Substitutions in a minibinder against a bacterial cupin

The starting design is a 69-residue minibinder that lays two helices against its target, a bacterial cupin.

Target sequence: MAGVQSRDFGSPDETRTPDKTRVDLVRMGGTTVGRFTFEPGWRWSECIKPVAGTDSCNARHVGIVHSGRLGVRHDDGTELDLNAGDAYVIEPGHDAWVIGDERFVAFEFESRAAEEYAKG

Starting binder sequence: NQRERAEERARFENDFQFFMDLYRASKRTYQEALETGEASPETVARYARDMEKMDATRERFERRRAALQ

Backbone model:
């Protein structure tokens, strides 16, 4: 395994394109990094919920906003706007939506150790 | 026609792959809640209900995939 690795999101290992959404995934050894792109008008409960089948998003997100703005509402009543340059954690149980006319772009992180434990 | 069938299969695979990403993430959330005990019983019950719904959705995707062969 190389001591340093890099990947170009212009050439992802996998891509997902649900409604108004693009997710690009790159893998480097046991590490996965995702680039999330949401178009104006995107809302999790409209664009993703029909595929997910849950009342709210139950994934935990850790990331950094590249550009655009995203509103997030957690089921506990907490609500925040995420702006370019922000680091964020979104706990399970949330809805989210793109604010304004600029697409939202963010990078999110996952490690191989977490993937191995999830497989069980 | 062939083009319509190919487009249908491509859309299906795109949706199923994305659903499986959500499924794995949601399952991880539920398993961690069970293991750590930090979430309220009410929250754990909600995660369990969501996983039941997602299990049913997974079965529907799998049946559709078999039918599309």

On binder helix 1, Q17 and F18 rest against target R16, with F18 also reaching target P18 and I48. Binder F19 and L22 cover the target's V51 and A52, while binder S26 and T29 meet target N58 and P92. Salt bridges join binder D21 to target R16 and binder R28 to target E110. On helix 2, binder Y47 touches target P92, M54 sits on target T54, and K53 pairs with target D55.

All structures and effects on binding described here are computed predictions, with nothing measured in the laboratory. Each variant is built on the current lead, initially the starting design, and compared with it.

1. What does D21R+K53P do to the starting design? Result: Predicted affinity is far lower. Binder D21 and K53 formed salt bridges with target R16 and D55, and the variant cannot be placed reliably. Arginine may repel target R16, and proline may disrupt helix 2 as well as removing a charge, but their effects cannot be separated.

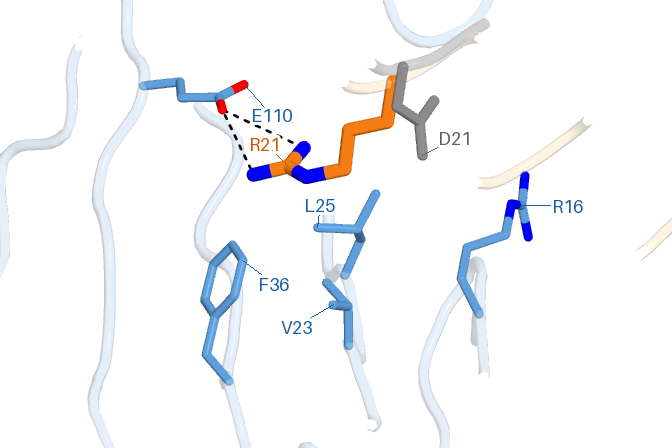
Binder D21R, with the old side chain in gray, the new one in orange, and target residues including R16, F36 and E110 in blue. In every panel, a dashed line is a polar contact in that particular model; the discussion ignores those that don't recur across predictions.

2. How does F19I+T29H fare? Result: The variant has far lower predicted affinity. Binder F19 lay against target V51 and A52, and binder T29 against target P92. Isoleucine may cover less surface than the aromatic ring, but there is no dependable model of the new contacts to settle the cause.

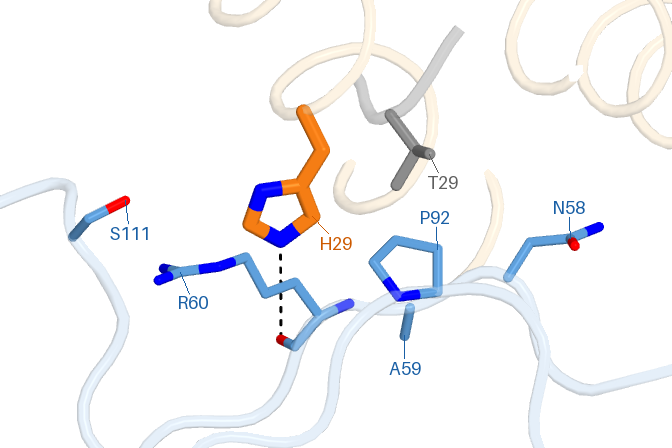
Binder T29H beside target N58, A59, R60 and P92.

3. What follows from R11K+D50I? Result: Predicted affinity is lower, and the binding arrangement becomes uncertain. Binder R11 had no lasting contact, and D50 only grazed target T54 and N58. Isoleucine may suit those polar neighbors poorly, though such light contacts explain little.

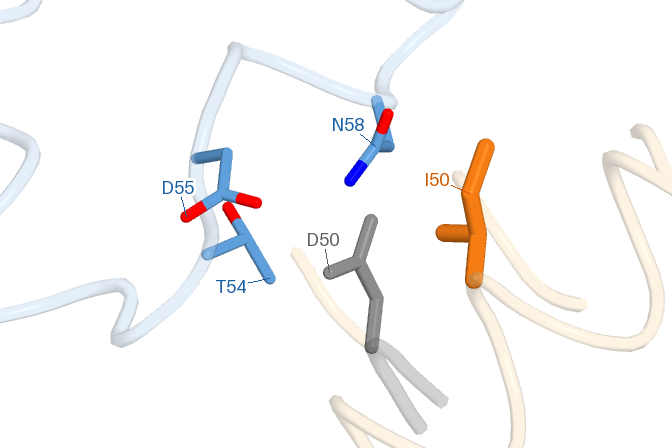
Binder D50I near target T54, D55 and N58.

4. What happens with two new threonines, S26T+Y47T? Result: The pair lowers predicted affinity. Binder S26 touched target N58 and binder Y47 touched target P92, whereas the variant finds no convincing placement. Threonine lacks tyrosine's reach and is branched close to the helix backbone, either of which could contribute.

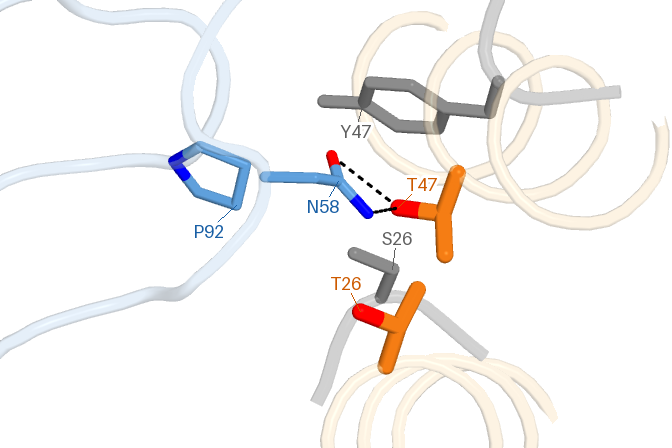
Binder S26T+Y47T with target N58 and P92.

5. How does T57Q perform alone? Result: Predicted affinity is higher, and this variant becomes the current lead. On helix 2, threonine only brushed target V51. Glutamine hydrogen-bonds to the backbone of target P50 and V51 and rests on G53. Its longer side chain probably brings an amide donor within reach of carbonyls at the end of that target helix.

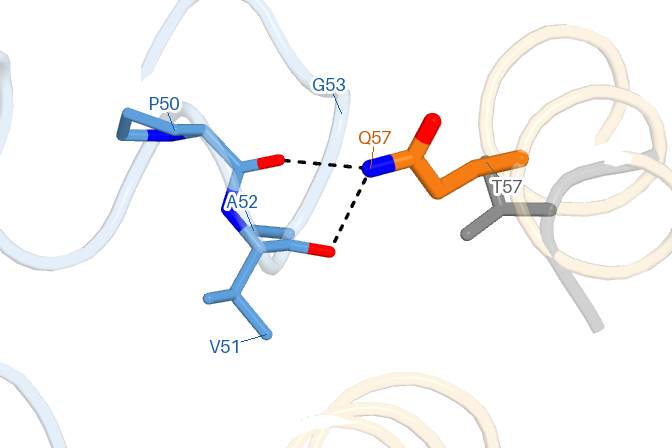
Binder T57Q beside target P50, V51, A52 and G53.

6. What is the effect of A25S+Q57V? Result: This variant comes out lower in predicted affinity. Binder A25 sat against target E116, while serine only skims target A59 and R60. Valine at binder position 57 cannot make glutamine's hydrogen bonds and has just faint contact with target V51 through G53. Either loss could matter.

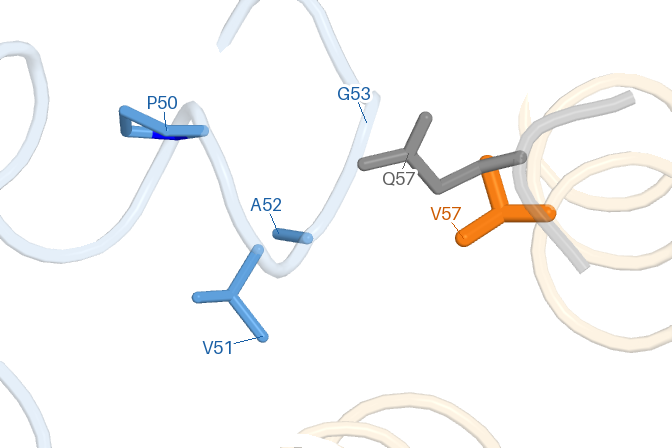
Binder Q57V with target P50, V51, A52 and G53.

7. Where does Y47M+Q57E leave the design? Result: Predicted affinity is much lower, and no reliable complex emerges. Glutamate matches the length of binder Q57 but cannot donate hydrogen bonds to the backbone of target P50 and V51. That is a plausible cause, although losing the ring of binder Y47 may also count.

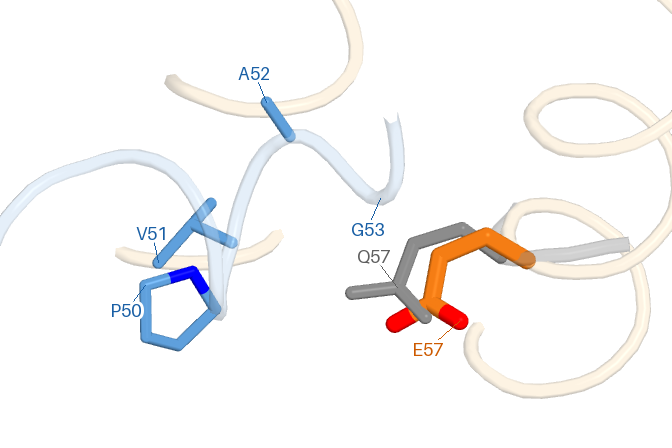
Binder Q57E near target P50, V51, A52 and G53.

8. What comes of L22F+R24N on helix 1? Result: Predicted affinity is lower. Binder position 22 keeps target A52 but trades Y117 for N58 and A59. Binder R24 lay against target E116 and G120 and hydrogen-bonded to the G120 backbone, whereas asparagine holds no stable contact. A new hydrogen bond from binder R46 to the target P92 backbone apparently does not compensate.

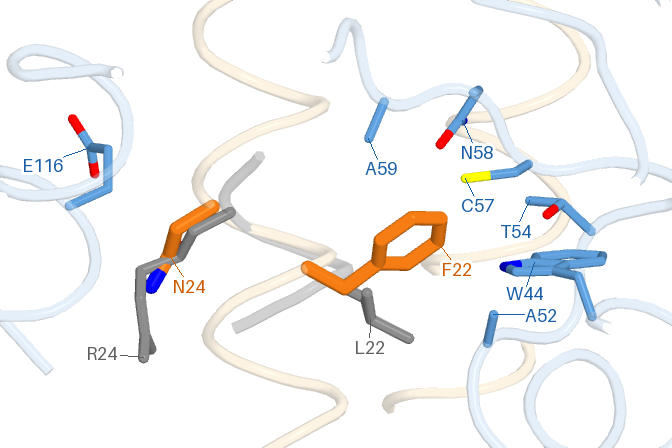
Binder L22F+R24N among target residues including A52, N58, A59 and E116.

9. How does R28E+Q57N compare? Result: It gives lower predicted affinity. Binder R28 paired with target E116 while sitting near the positive R112 and K119. Glutamate pairs with target R112 but sits near E116, exchanging one charge conflict for another. The shorter binder N57 keeps the backbone bond to target V51 but loses P50 and G53, suggesting that reach matters.

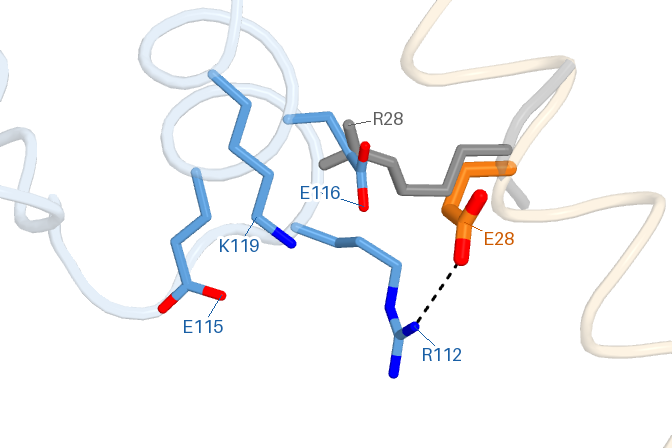
Binder R28E with target R112, E115, E116 and K119.

10. What does R46K+K53L do on helix 2? Result: Predicted affinity is higher, and both substitutions join T57Q in the current lead. Binder position 53 gives up its salt bridge with target D55 to settle against T54. Binder K46 grazes target D75, as arginine did, and now S56 and G93 too. Leucine's nonpolar contact may be worth more than the charge pair, though this variant does not isolate it.

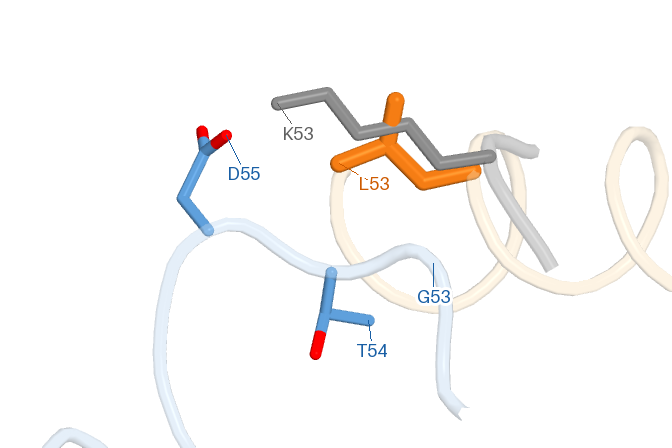
Binder K53L beside target G53, T54 and D55.

11. How does the design respond to F19Y+R28I? Result: Predicted affinity is about the same, so the current lead stays. Binder position 19 keeps target V51 but loses A52, and position 28 moves from target A118 to A114. Binder A25, K46 and M54 gain contacts with target A59, N58 and A52 respectively, while binder D50 loses target N58. These changes may cancel out.

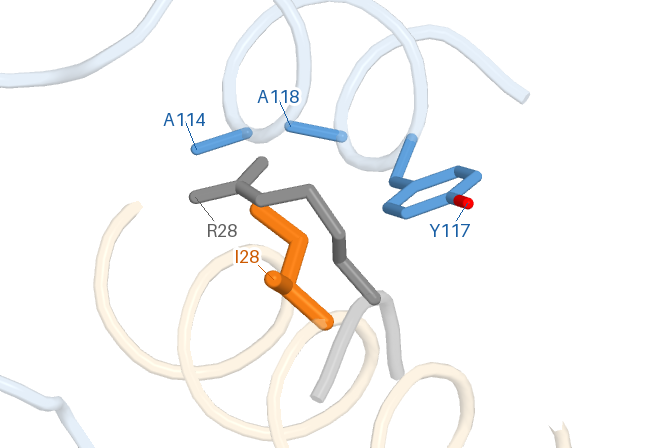
Binder R28I near target A114, Y117 and A118.

12. What about R28K+Q57D? Result: The pair leaves predicted affinity far lower. Lysine at binder position 28 loses arginine's contact with target A118. Aspartate at 57 loses the backbone hydrogen bonds and scarcely reaches target A52 and G53, and binder D15 and F19 let go of target V51 and A52 respectively. A short, negative side chain probably suits those carbonyls poorly, though both substitutions may contribute.

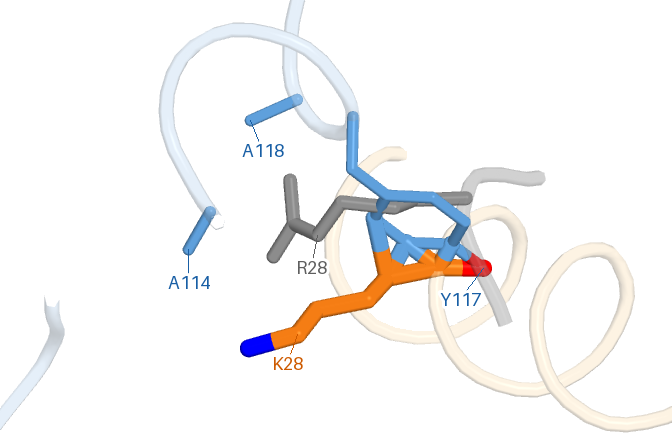
Binder R28K with target A114, Y117 and A118.

13. What happens with two tryptophans, F19W+M54W? Result: Predicted affinity is much lower. Binder W19 retains target V51 and A52 and adds a hydrogen bond to the A52 backbone, while binder W54 retains target T54 and adds A52. The binder also shifts: its D21 and R24 gain contacts, D50 leaves target T54, and R28 approaches the like-charged target K119. The added bulk may disturb the wider fit.

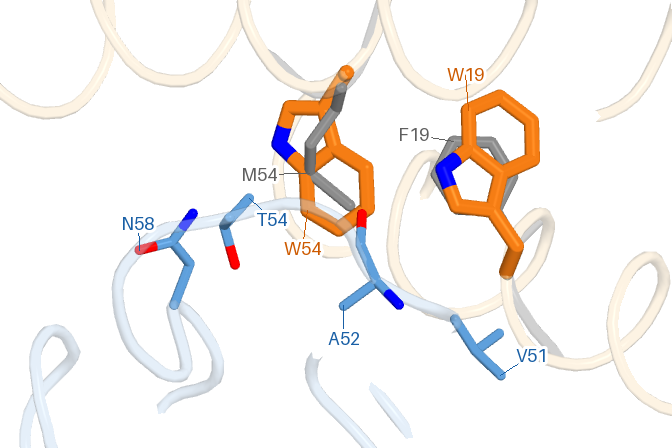
Binder F19W+M54W beside target V51, A52, T54 and N58.

14. What does D50H do by itself? Result: It lowers predicted affinity. Histidine keeps aspartate's contacts with target T54 and N58 and adds S56, while binder K46 gains target D75, so the contacts do not explain the decline. Together with the earlier variant containing D50I, this hints that a small, acidic side chain is preferred here.

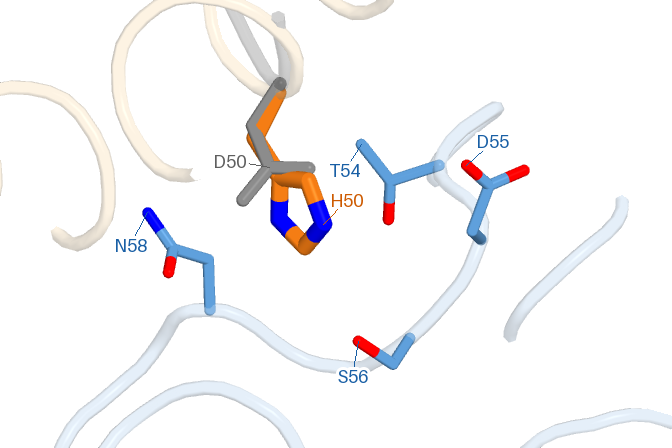
Binder D50H with target T54, D55, S56 and N58.

15. How does S26H+T29W turn out? Result: Predicted affinity is higher, and the current lead takes on both substitutions. Binder position 26 switches its hydrogen bond from target N58 to E116. Where binder T29 only brushed target N58 and P92, tryptophan lies against A59, R112, E115 and E116 and hydrogen-bonds to E115. The binder repositions, so its Q17 and F18 leave target R16 and its Y47 leaves target P92, while F18 gains target V51 and Y117 and L22 gains target E116. Both new rings offer flat surfaces and NH donors, which plausibly suit this glutamate-bearing target helix, but neither can be credited alone.

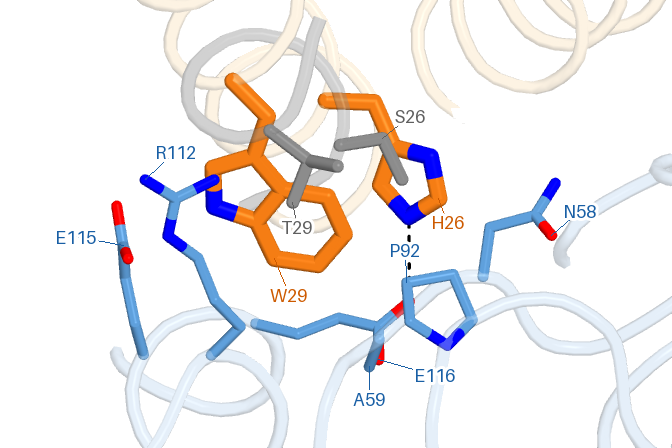
Binder S26H+T29W among target N58, A59, P92, R112, E115 and E116.

16. What is the effect of N1S+L53K? Result: Predicted affinity is lower. Binder position 1 makes no lasting contact either way. Lysine restores the salt bridge to target D55 but loses leucine's contact with T54. Binder H26 and W29 pick up target N58 and lose their hydrogen bonds to E116 and E115, while binder K46 gains one to target S56. Position 53 is the likelier cause, again suggesting a preference for leucine.

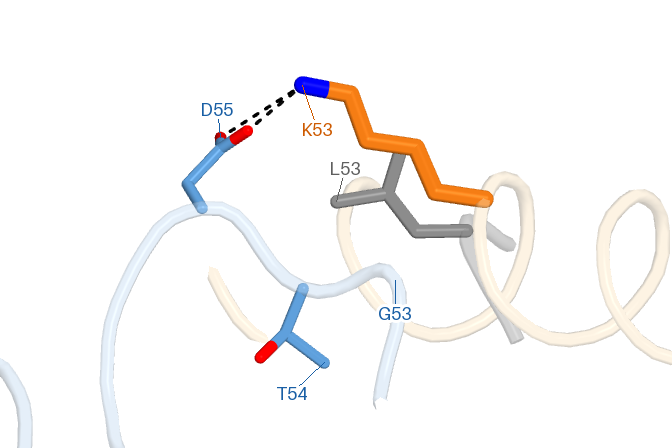
Binder L53K near target G53, T54 and D55.

17. What does N1S+K27R do? Result: Predicted affinity is essentially unchanged, and neither substitution is kept. Neither binder position engages the target consistently, before or after. This supports the inference that L53K drove the previous decline.

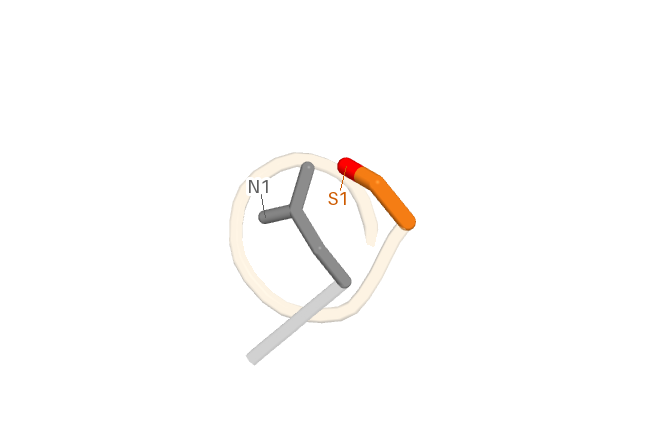
Binder N1S, with no target residue close enough to be drawn.

The best design overall is variant 15, which carries S26H+T29W+R46K+K53L+T57Q. Its predicted affinity is far higher than the starting design's, and its interface is modelled with confidence.

Final binder sequence: NQRERAEERARFENDFQFFMDLYRAHKRWYQEALETGEASPETVAKYARDMELMDAQRERFERRRAALQ

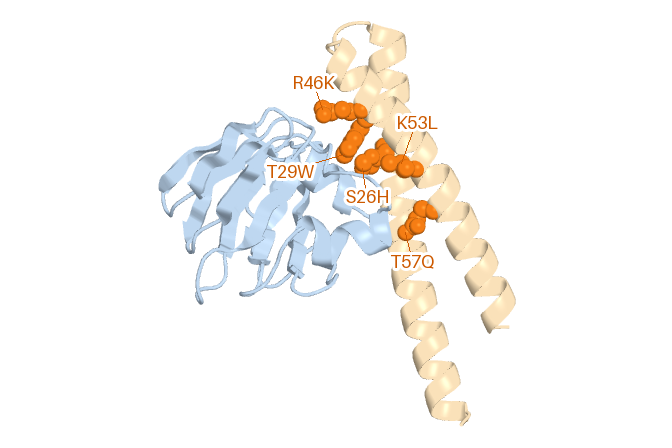
The final complex, with the target in pale blue, the binder in pale orange and the side chains that differ from the start as orange spheres.

What does this target want from a binder? On helix 2, the predictions most clearly favor glutamine at 57, a long, neutral donor that reaches the backbone of target P50 and V51. They also favor nonpolar L53 against target T54 and small, acidic D50 beside target N58. In the final model, binder K46 and R49 supply positive partners for target D75 and D55.

On helix 1, the predictions favor H26 and W29 together, with rings that hydrogen-bond to target E116 and E115. Hydrophobic binder F18, F19 and L22 cover the patch around target V51 and A52, while binder D21, R28 and E32 complement the charges of target R16, E115 and R112.

The predictions argue against histidine at binder position 50. Less firmly, because these substitutions came in pairs, they disfavor short or acidic side chains at 57, lysine or proline at 53, arginine at 21, and tryptophans at both 19 and 54. An added contact or salt bridge can accompany lower predicted affinity, so each is best judged by how the whole interface responds.